Mutations in a minibinder against a bacterial DNA helicase

The site on this bacterial DNA helicase mixed nonpolar side chains with histidines, charged residues and exposed backbone, much of it in loops. A binder had to cover the greasy parts without stranding polar groups away from water. All structures and changes in binding described here came from computation, not measurement.

Target sequence, possibly a single domain of the protein: MRKYGRVSEVDSENLMYAVIREVLSESDYSKYDVVMHVPLRMILSDLTKLNTRELSFATNHLTHVDFLIFSRLTHQPILVVEVDGFAYHNNEKQRERDQVKNAVLEKYNVPILRLSTVGSGEKQKLISALESMNVT

Starting binder: MSDIAELIKDFAEIWARKIGNPELFDKYIDEITEAAEELAKTKDVDEFIRKFKELADKAISKRGLSAEEVEEAKRYFENQAKAFLIYFMNN

Predicted structure:
């Protein structure tokens, strides 16, 4: 049992974390840091923009993002990164929850990037996302 | 105030599930709740973070974890301390 349960989600998150840390170690991106498993409500600065359904979703204790890249200087949220390795729970309810999560993040202008641990070029996808948010 | 206590309790529950021992959370729920509510009264951000890490260290030391498991647990709670900093600085 150890061989299969531990290889799935935990290994995927650890691999993606390492990819993110590697990118952020480069001088162009050293102004950012990353945190894992952040409750959605902790990312939102002001809940008054949310309707009742969105508010209930955002404050639900099970509602998290996989990774949040944030500014070291301001502690402002910059980019949410989600790992496509959670297909074990991929059903109609999960798709609906993902849709609400995307809508909430969009209302707060926090971009979301979905990456796959089986894809190639994930490092470059992250770099491209960070460059598209260019503050210069 | 109670929102912060709920976040602390949520982090403890998620930790217990991640280490494959969800019964750990249920076993200590009353103790966890009392500690979370007391910590949530702390207004100073630096003092809050220090106390949060102390609470985590106590929880970790009670479990008889291997050295590797202790380090993993410390990384998890250091990560959640960062989440609280983001939260306080944006609210």

The 91-residue binder met the target through helices 1 and 5. Each mutant was built on and compared with the working design, the best one so far.

(1) Glutamate 6 to aspartate shortened a helix 1 residue that grazed the target's Arg41. Introducing it was predicted to leave binding intact, and the working design stayed. Asp6 also only grazed Arg41, suggesting that little depended on this side chain's length.

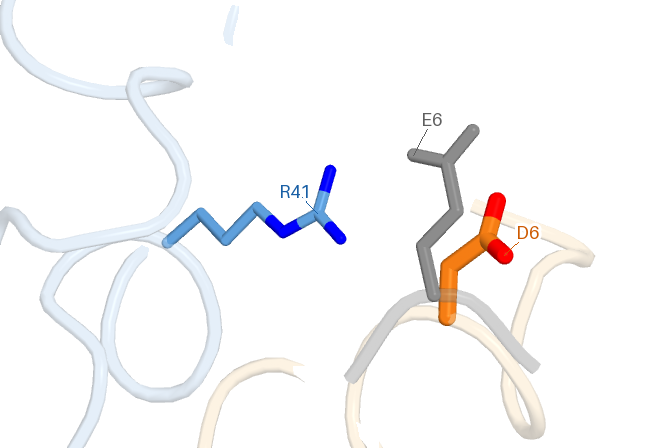
Glutamate 6 to aspartate beside the target's Arg41, with the old side chain gray, the new one orange and target residues blue. Each close-up shows one of several predicted models, with close polar atoms joined by dashes; some don't hold up in repeat predictions, and the text doesn't count them.

(2) Alanine 83 to leucine, leucine 85 to phenylalanine and asparagine 90 to phenylalanine enlarged three helix 5 residues. These had respectively touched the target's Met42, brushed its His75 and hydrogen-bonded to the His75 backbone. This form was predicted to grip far less tightly and was dropped. It could not be placed reliably on the target; crowding was plausible, but no single mutation could be blamed.

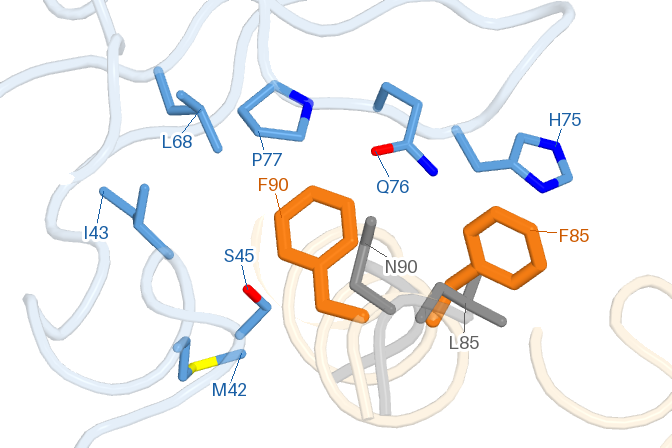
Asparagine 90 and leucine 85 to phenylalanine, with target residues including Met42, His75 and Pro77.

(3) Glutamate 6 to aspartate was combined with leucine 7 to isoleucine and isoleucine 14 to methionine. Glu6 had skimmed the target's Arg41, Leu7 had lain against its Pro39, Arg41 and Met42, and Ile14 had lacked a consistent partner. The set was a predicted wash and was not kept. Ile7 retained only Met42, while Met14 brushed the target's His37 and binder Lys82 gained the target's Phe70, so losses and gains may have cancelled.

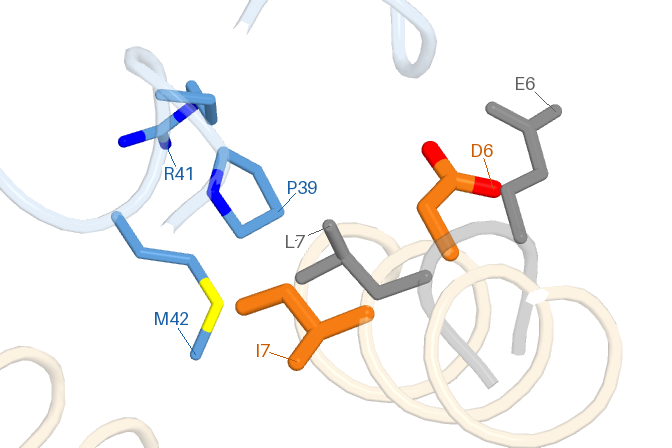
Leucine 7 to isoleucine and glutamate 6 to aspartate near the target's Pro39, Arg41 and Met42.

(4) Isoleucine 86 to lysine altered a helix 5 residue resting on the target's Leu68 and Phe70. The mutant showed a large loss in predicted affinity and was discarded. The binder docked differently, with Lys86 near the target's Arg72. Lost nonpolar contact and repulsion between positive charges probably both contributed.

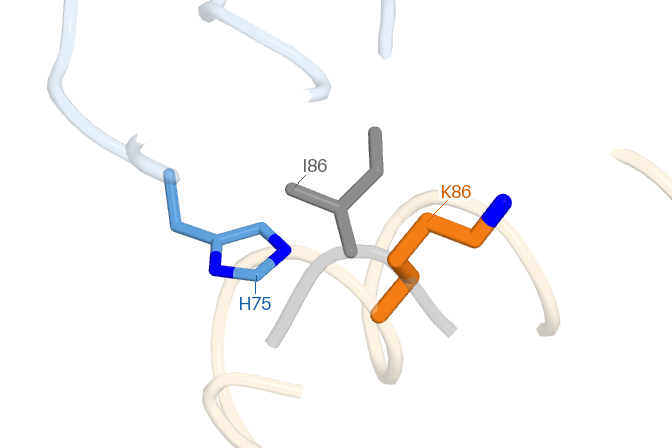
Isoleucine 86 to lysine near the target's His75, with the old binder superposed on the new pose.

(5) Phenylalanine 84 to proline replaced a helix 5 ring that leaned on the target's Met42. Of the two, the working design was by far the better predicted binder, and it stayed. No dependable placement emerged for the mutant. Proline lacks a backbone amide hydrogen, so it probably disturbed the helix as well as removing the ring.

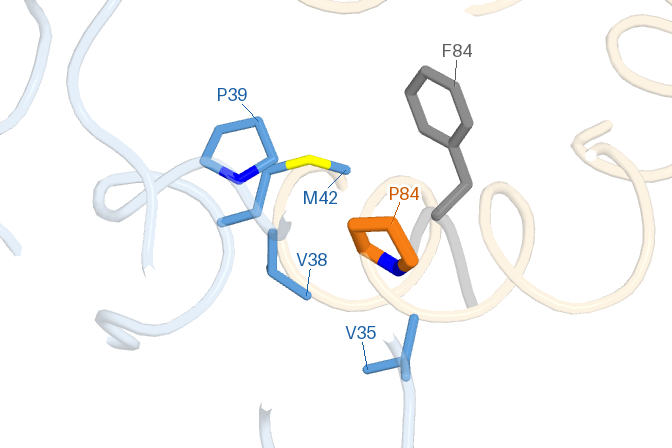
Phenylalanine 84 to proline, laid onto the earlier pose beside the target's Val35, Val38, Pro39 and Met42.

(6) Lysine 18 to phenylalanine changed a helix 1 residue lying against the target's His37. It impaired predicted binding and was rejected. Phe18 found no lasting partner and the binder moved, suggesting that a rigid, neutral ring could not stand in for a flexible, charged chain.

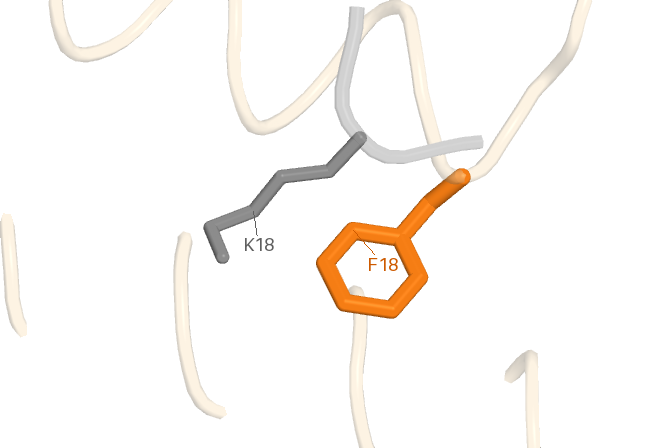
Lysine 18 to phenylalanine, with the old binder superposed on the new pose and no target residue near enough to draw.

(7) Isoleucine 86 to threonine revisited the contact with the target's Leu68 and Phe70. Introducing it lowered predicted binding, so the working design stayed. The binder adopted another orientation, in which Thr86 kept Phe70 but lost Leu68. A hydroxyl probably suited this greasy patch poorly, though the penalty was milder than lysine's.

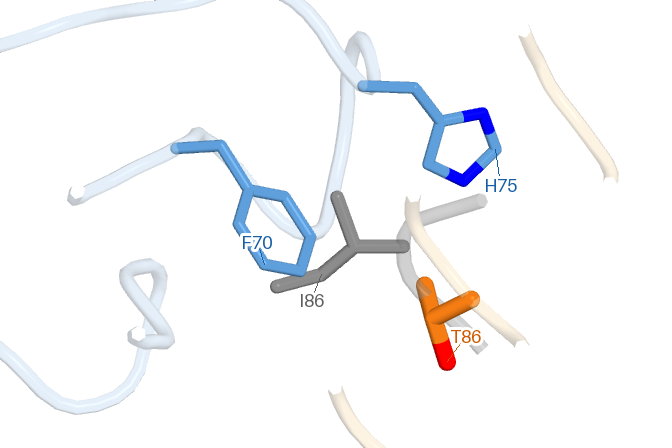
Isoleucine 86 to threonine near the target's Phe70 and His75, with the old binder superposed on the new pose.

(8) Alanine 83 to tryptophan came with isoleucine 86 to methionine and tyrosine 87 to methionine. Ala83 and Tyr87 had touched the target's Met42, and Ile86 its Leu68 and Phe70. This form gripped far less tightly in the prediction and was dropped. Trp83 spread across the target's Val35, Val38, Met42, Leu68 and Phe70, but the binder shifted, and Met86 and Met87 met its His75 and Pro77 instead. The large ring may have displaced its neighbours, although it was not tested alone.

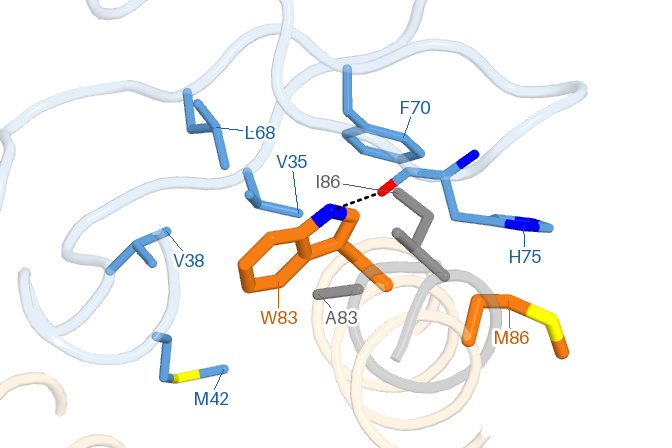
Alanine 83 to tryptophan and isoleucine 86 to methionine near the target's Met42, Leu68 and Phe70, with the old binder superposed on the new pose.

(9) Leucine 85 to serine shrank a residue in glancing contact with the target's His75. It was likely a wash for predicted binding and was not retained. Ser85 hydrogen-bonded to His75, perhaps gaining little because water could offer the same bond.

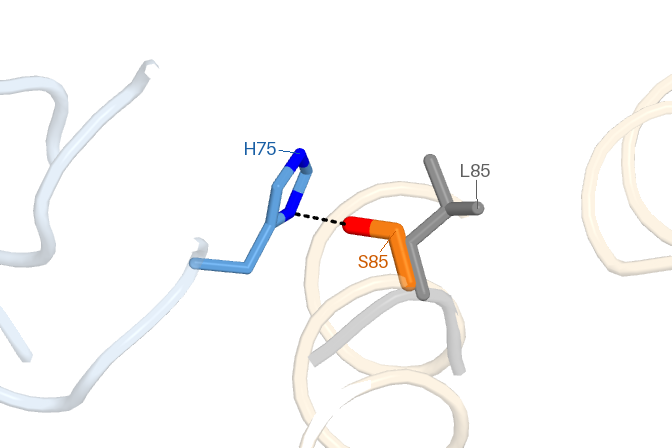
Leucine 85 to serine beside the target's His75.

(10) Tyrosine 87 to valine removed a ring that rested on the target's Met42. Predicted affinity was essentially unchanged, and the working design stayed. Val87 still reached Met42, while the binder slid, gaining helix 1 contacts and losing some from helix 5. A smaller nonpolar group apparently sufficed.

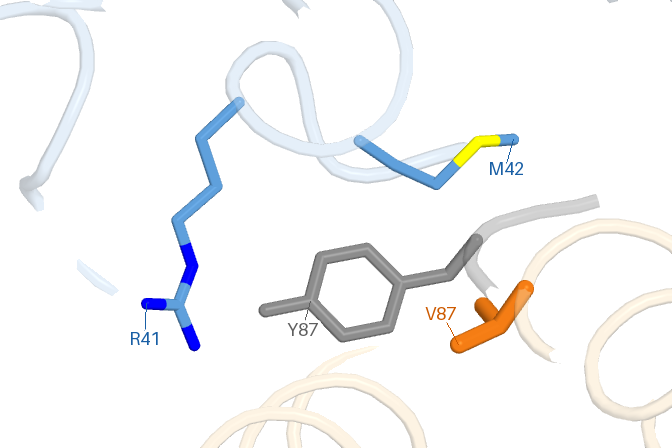
Tyrosine 87 to valine near the target's Arg41 and Met42.

(11) Lysine 18 to arginine exchanged the basic residue against the target's His37. Neither form was the better predicted binder, so lysine remained. Arg18 touched His37 only lightly, yet avoided the loss seen with phenylalanine, which suggested that positive charge or flexibility mattered here.

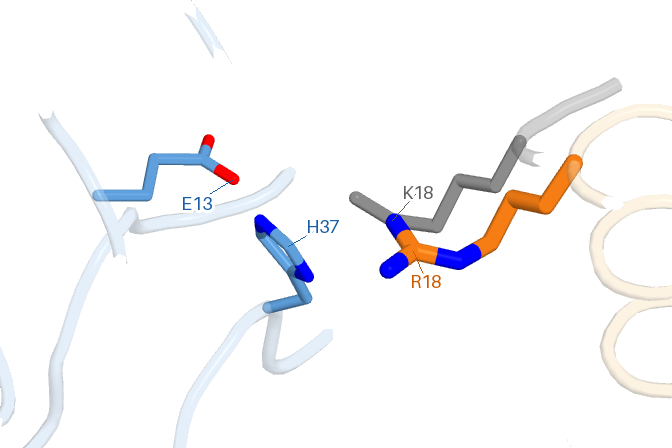
Lysine 18 to arginine near the target's Glu13 and His37.

(12) Isoleucine 19 to methionine altered a helix 1 residue with no regular target partner. It improved predicted binding, and the mutant became the working design. Met19 had no regular partner either, so its contacts did not explain the gain.

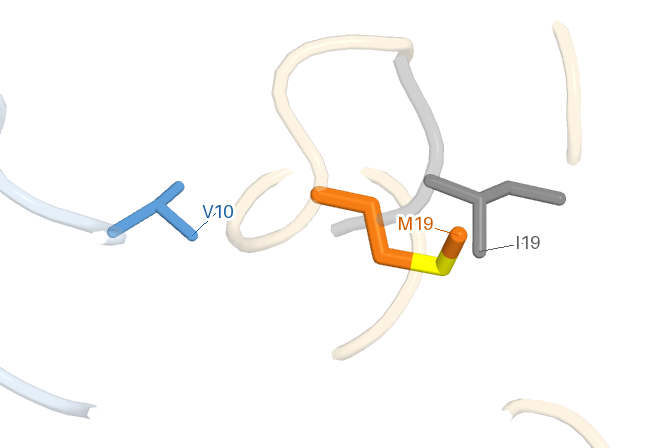
Isoleucine 19 to methionine near the target's Val10, with the old binder superposed on the new pose.

(13) Aspartate 10 to serine, isoleucine 86 to valine and asparagine 90 to leucine were made together. In the current working design, Asp10 paired with the target's Arg41 and touched its His61, Ile86 covered its Leu68, Phe70 and Pro77, and Asn90 bonded to its His75 backbone. Introducing the set raised predicted binding, and all three were carried forward. Ser10 hydrogen-bonded to the His61 backbone, Val86 kept isoleucine's partners, and Leu90 settled against the target's Ile43, Ser45 and Pro77. Wider nonpolar coverage may have helped, but the contributions were not separated.

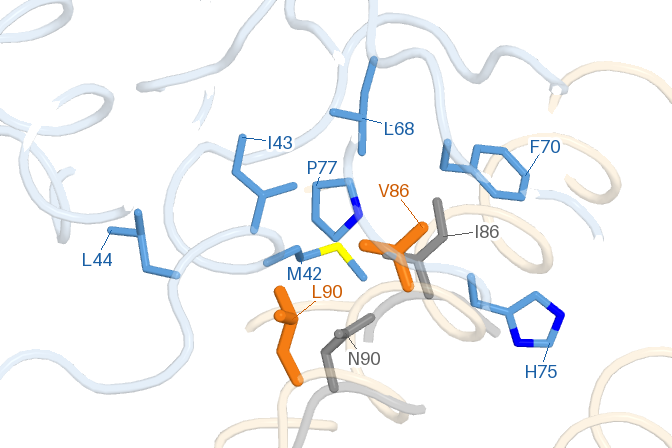
Isoleucine 86 to valine and asparagine 90 to leucine, with target residues including Ile43, Leu68, Phe70 and Pro77.

(14) Alanine 83 to glutamate, tyrosine 87 to arginine and leucine 90 to phenylalanine came next. Ala83 and Tyr87 had contacted the target's Met42, and Leu90 its Ile43, Ser45 and Pro77. This form was predicted to grip far less tightly and was discarded. The binder shifted, Glu83 and Phe90 held no consistent contact, and Arg87 merely skimmed the target's His75. Charges facing Met42 were a plausible cause, though the ring at 90 could also have contributed.

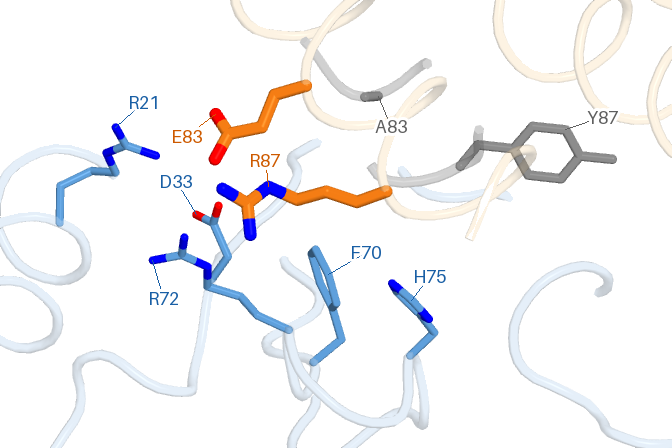
Tyrosine 87 to arginine and alanine 83 to glutamate, with target residues including Asp33, Phe70 and His75 and the old binder superposed on the new pose.

(15) Aspartate 3 to glutamate joined arginine 75 to leucine and lysine 82 to glutamine. Asp3 had formed a salt bridge with the target's Arg41, Arg75 had lacked a stable partner, and Lys82 had paired with the target's Asp33 and touched its Val35 and Phe70. The set was a predicted improvement and became the working design. Glu3 kept its salt bridge and also lay along Arg41, Leu75 brushed the target's Arg6, Val7, Tyr17 and Met36, and Gln82 retained only Phe70. Binder Lys18 gained hydrogen bonds at the target's Ser8 and Glu9. Helix 1 may have seated better, but no mutation could be credited alone.

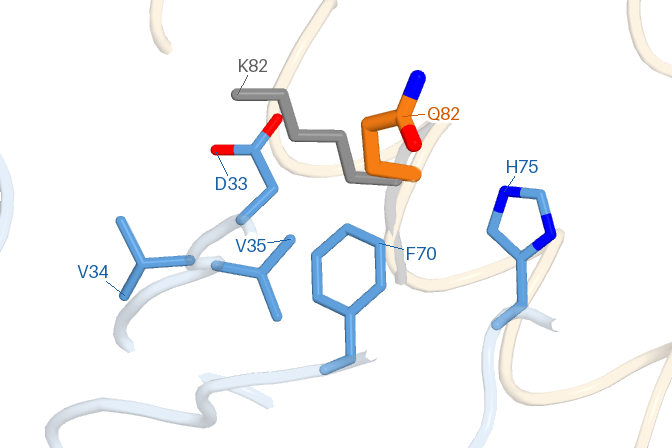
Lysine 82 to glutamine, with target residues including Asp33, Val35 and Phe70.

(16) Isoleucine 14 to alanine truncated a residue that by now nestled among the target's His37, Pro39, Leu62 and His64. The mutant showed a large loss in predicted affinity and was rejected. Ala14 held none of these contacts, the binder moved, and its Ser10 lost hydrogen bonds to the target's His61. A sizeable nonpolar group here probably anchored helix 1.

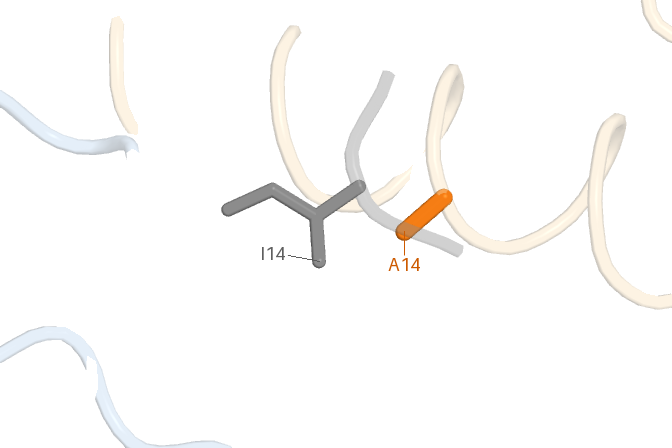
Isoleucine 14 to alanine, with the old binder superposed on the new pose and no target residue within drawing range.

(17) Proline 22 to aspartate changed a helix 2 residue that made no sustained target contact. Of the two, the working design was the better predicted binder and was retained. Asp22 also stayed clear of the target, but binder Phe11 and Ile14 lost the target's Val38 and Pro39, respectively. The effect seemed indirect, perhaps through loosening the turn after helix 1.

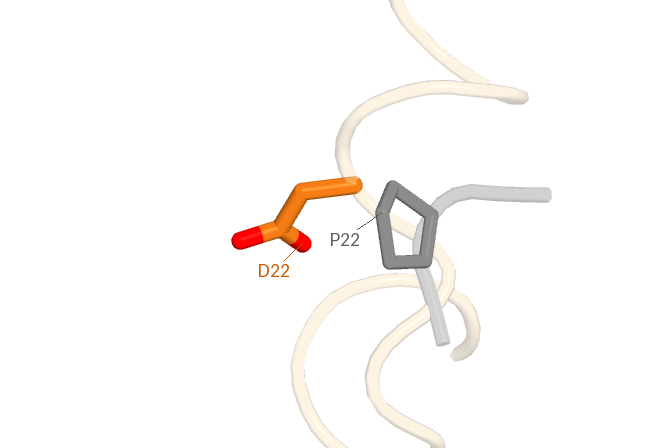
Proline 22 to aspartate, with no target residue close enough to draw.

The best design was mutant 15, which combined the mutations of mutants 12, 13 and 15. It was predicted to bind far better than the start, with a confidently modelled interface.

Final binder: MSEIAELIKSFAEIWARKMGNPELFDKYIDEITEAAEELAKTKDVDEFIRKFKELADKAISKRGLSAEEVEEAKLYFENQAQAFLVYFMLN

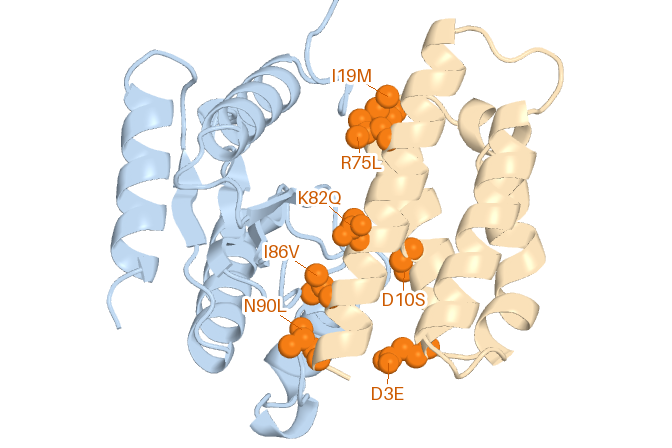
The final complex, with the target pale blue, the binder pale orange and side chains differing from the start as orange spheres.

The predictions favored nonpolar cover for the target's Met42, supplied by binder Leu7, Phe11, Ala83, Phe84 and Tyr87, with valine tolerated at 87. They also favored a substantial aliphatic residue at binder position 14, against the target's Pro39 and Leu62, and isoleucine or valine at 86, against its Phe70 and Pro77. Leucine at 90, reaching the target's Ile43, and methionine at 19, finally beside its Arg6 and Val7, belonged to the improved designs.

Polar contacts bordered this core. Binder Glu3 paired with the target's Arg41, Ser10 bonded to its His61, and Asn79 bonded to its Met36 backbone. Position 18 favored a long basic residue, and Lys18 ended up paired with the target's Glu13 and Asp66.

The predictions disfavored lysine or threonine at binder position 86, proline at 84, phenylalanine at 18, alanine at 14 and aspartate at 22. Bulk or charge at 83 and phenylalanine at 90 also appeared best avoided, although these were tested only in combinations.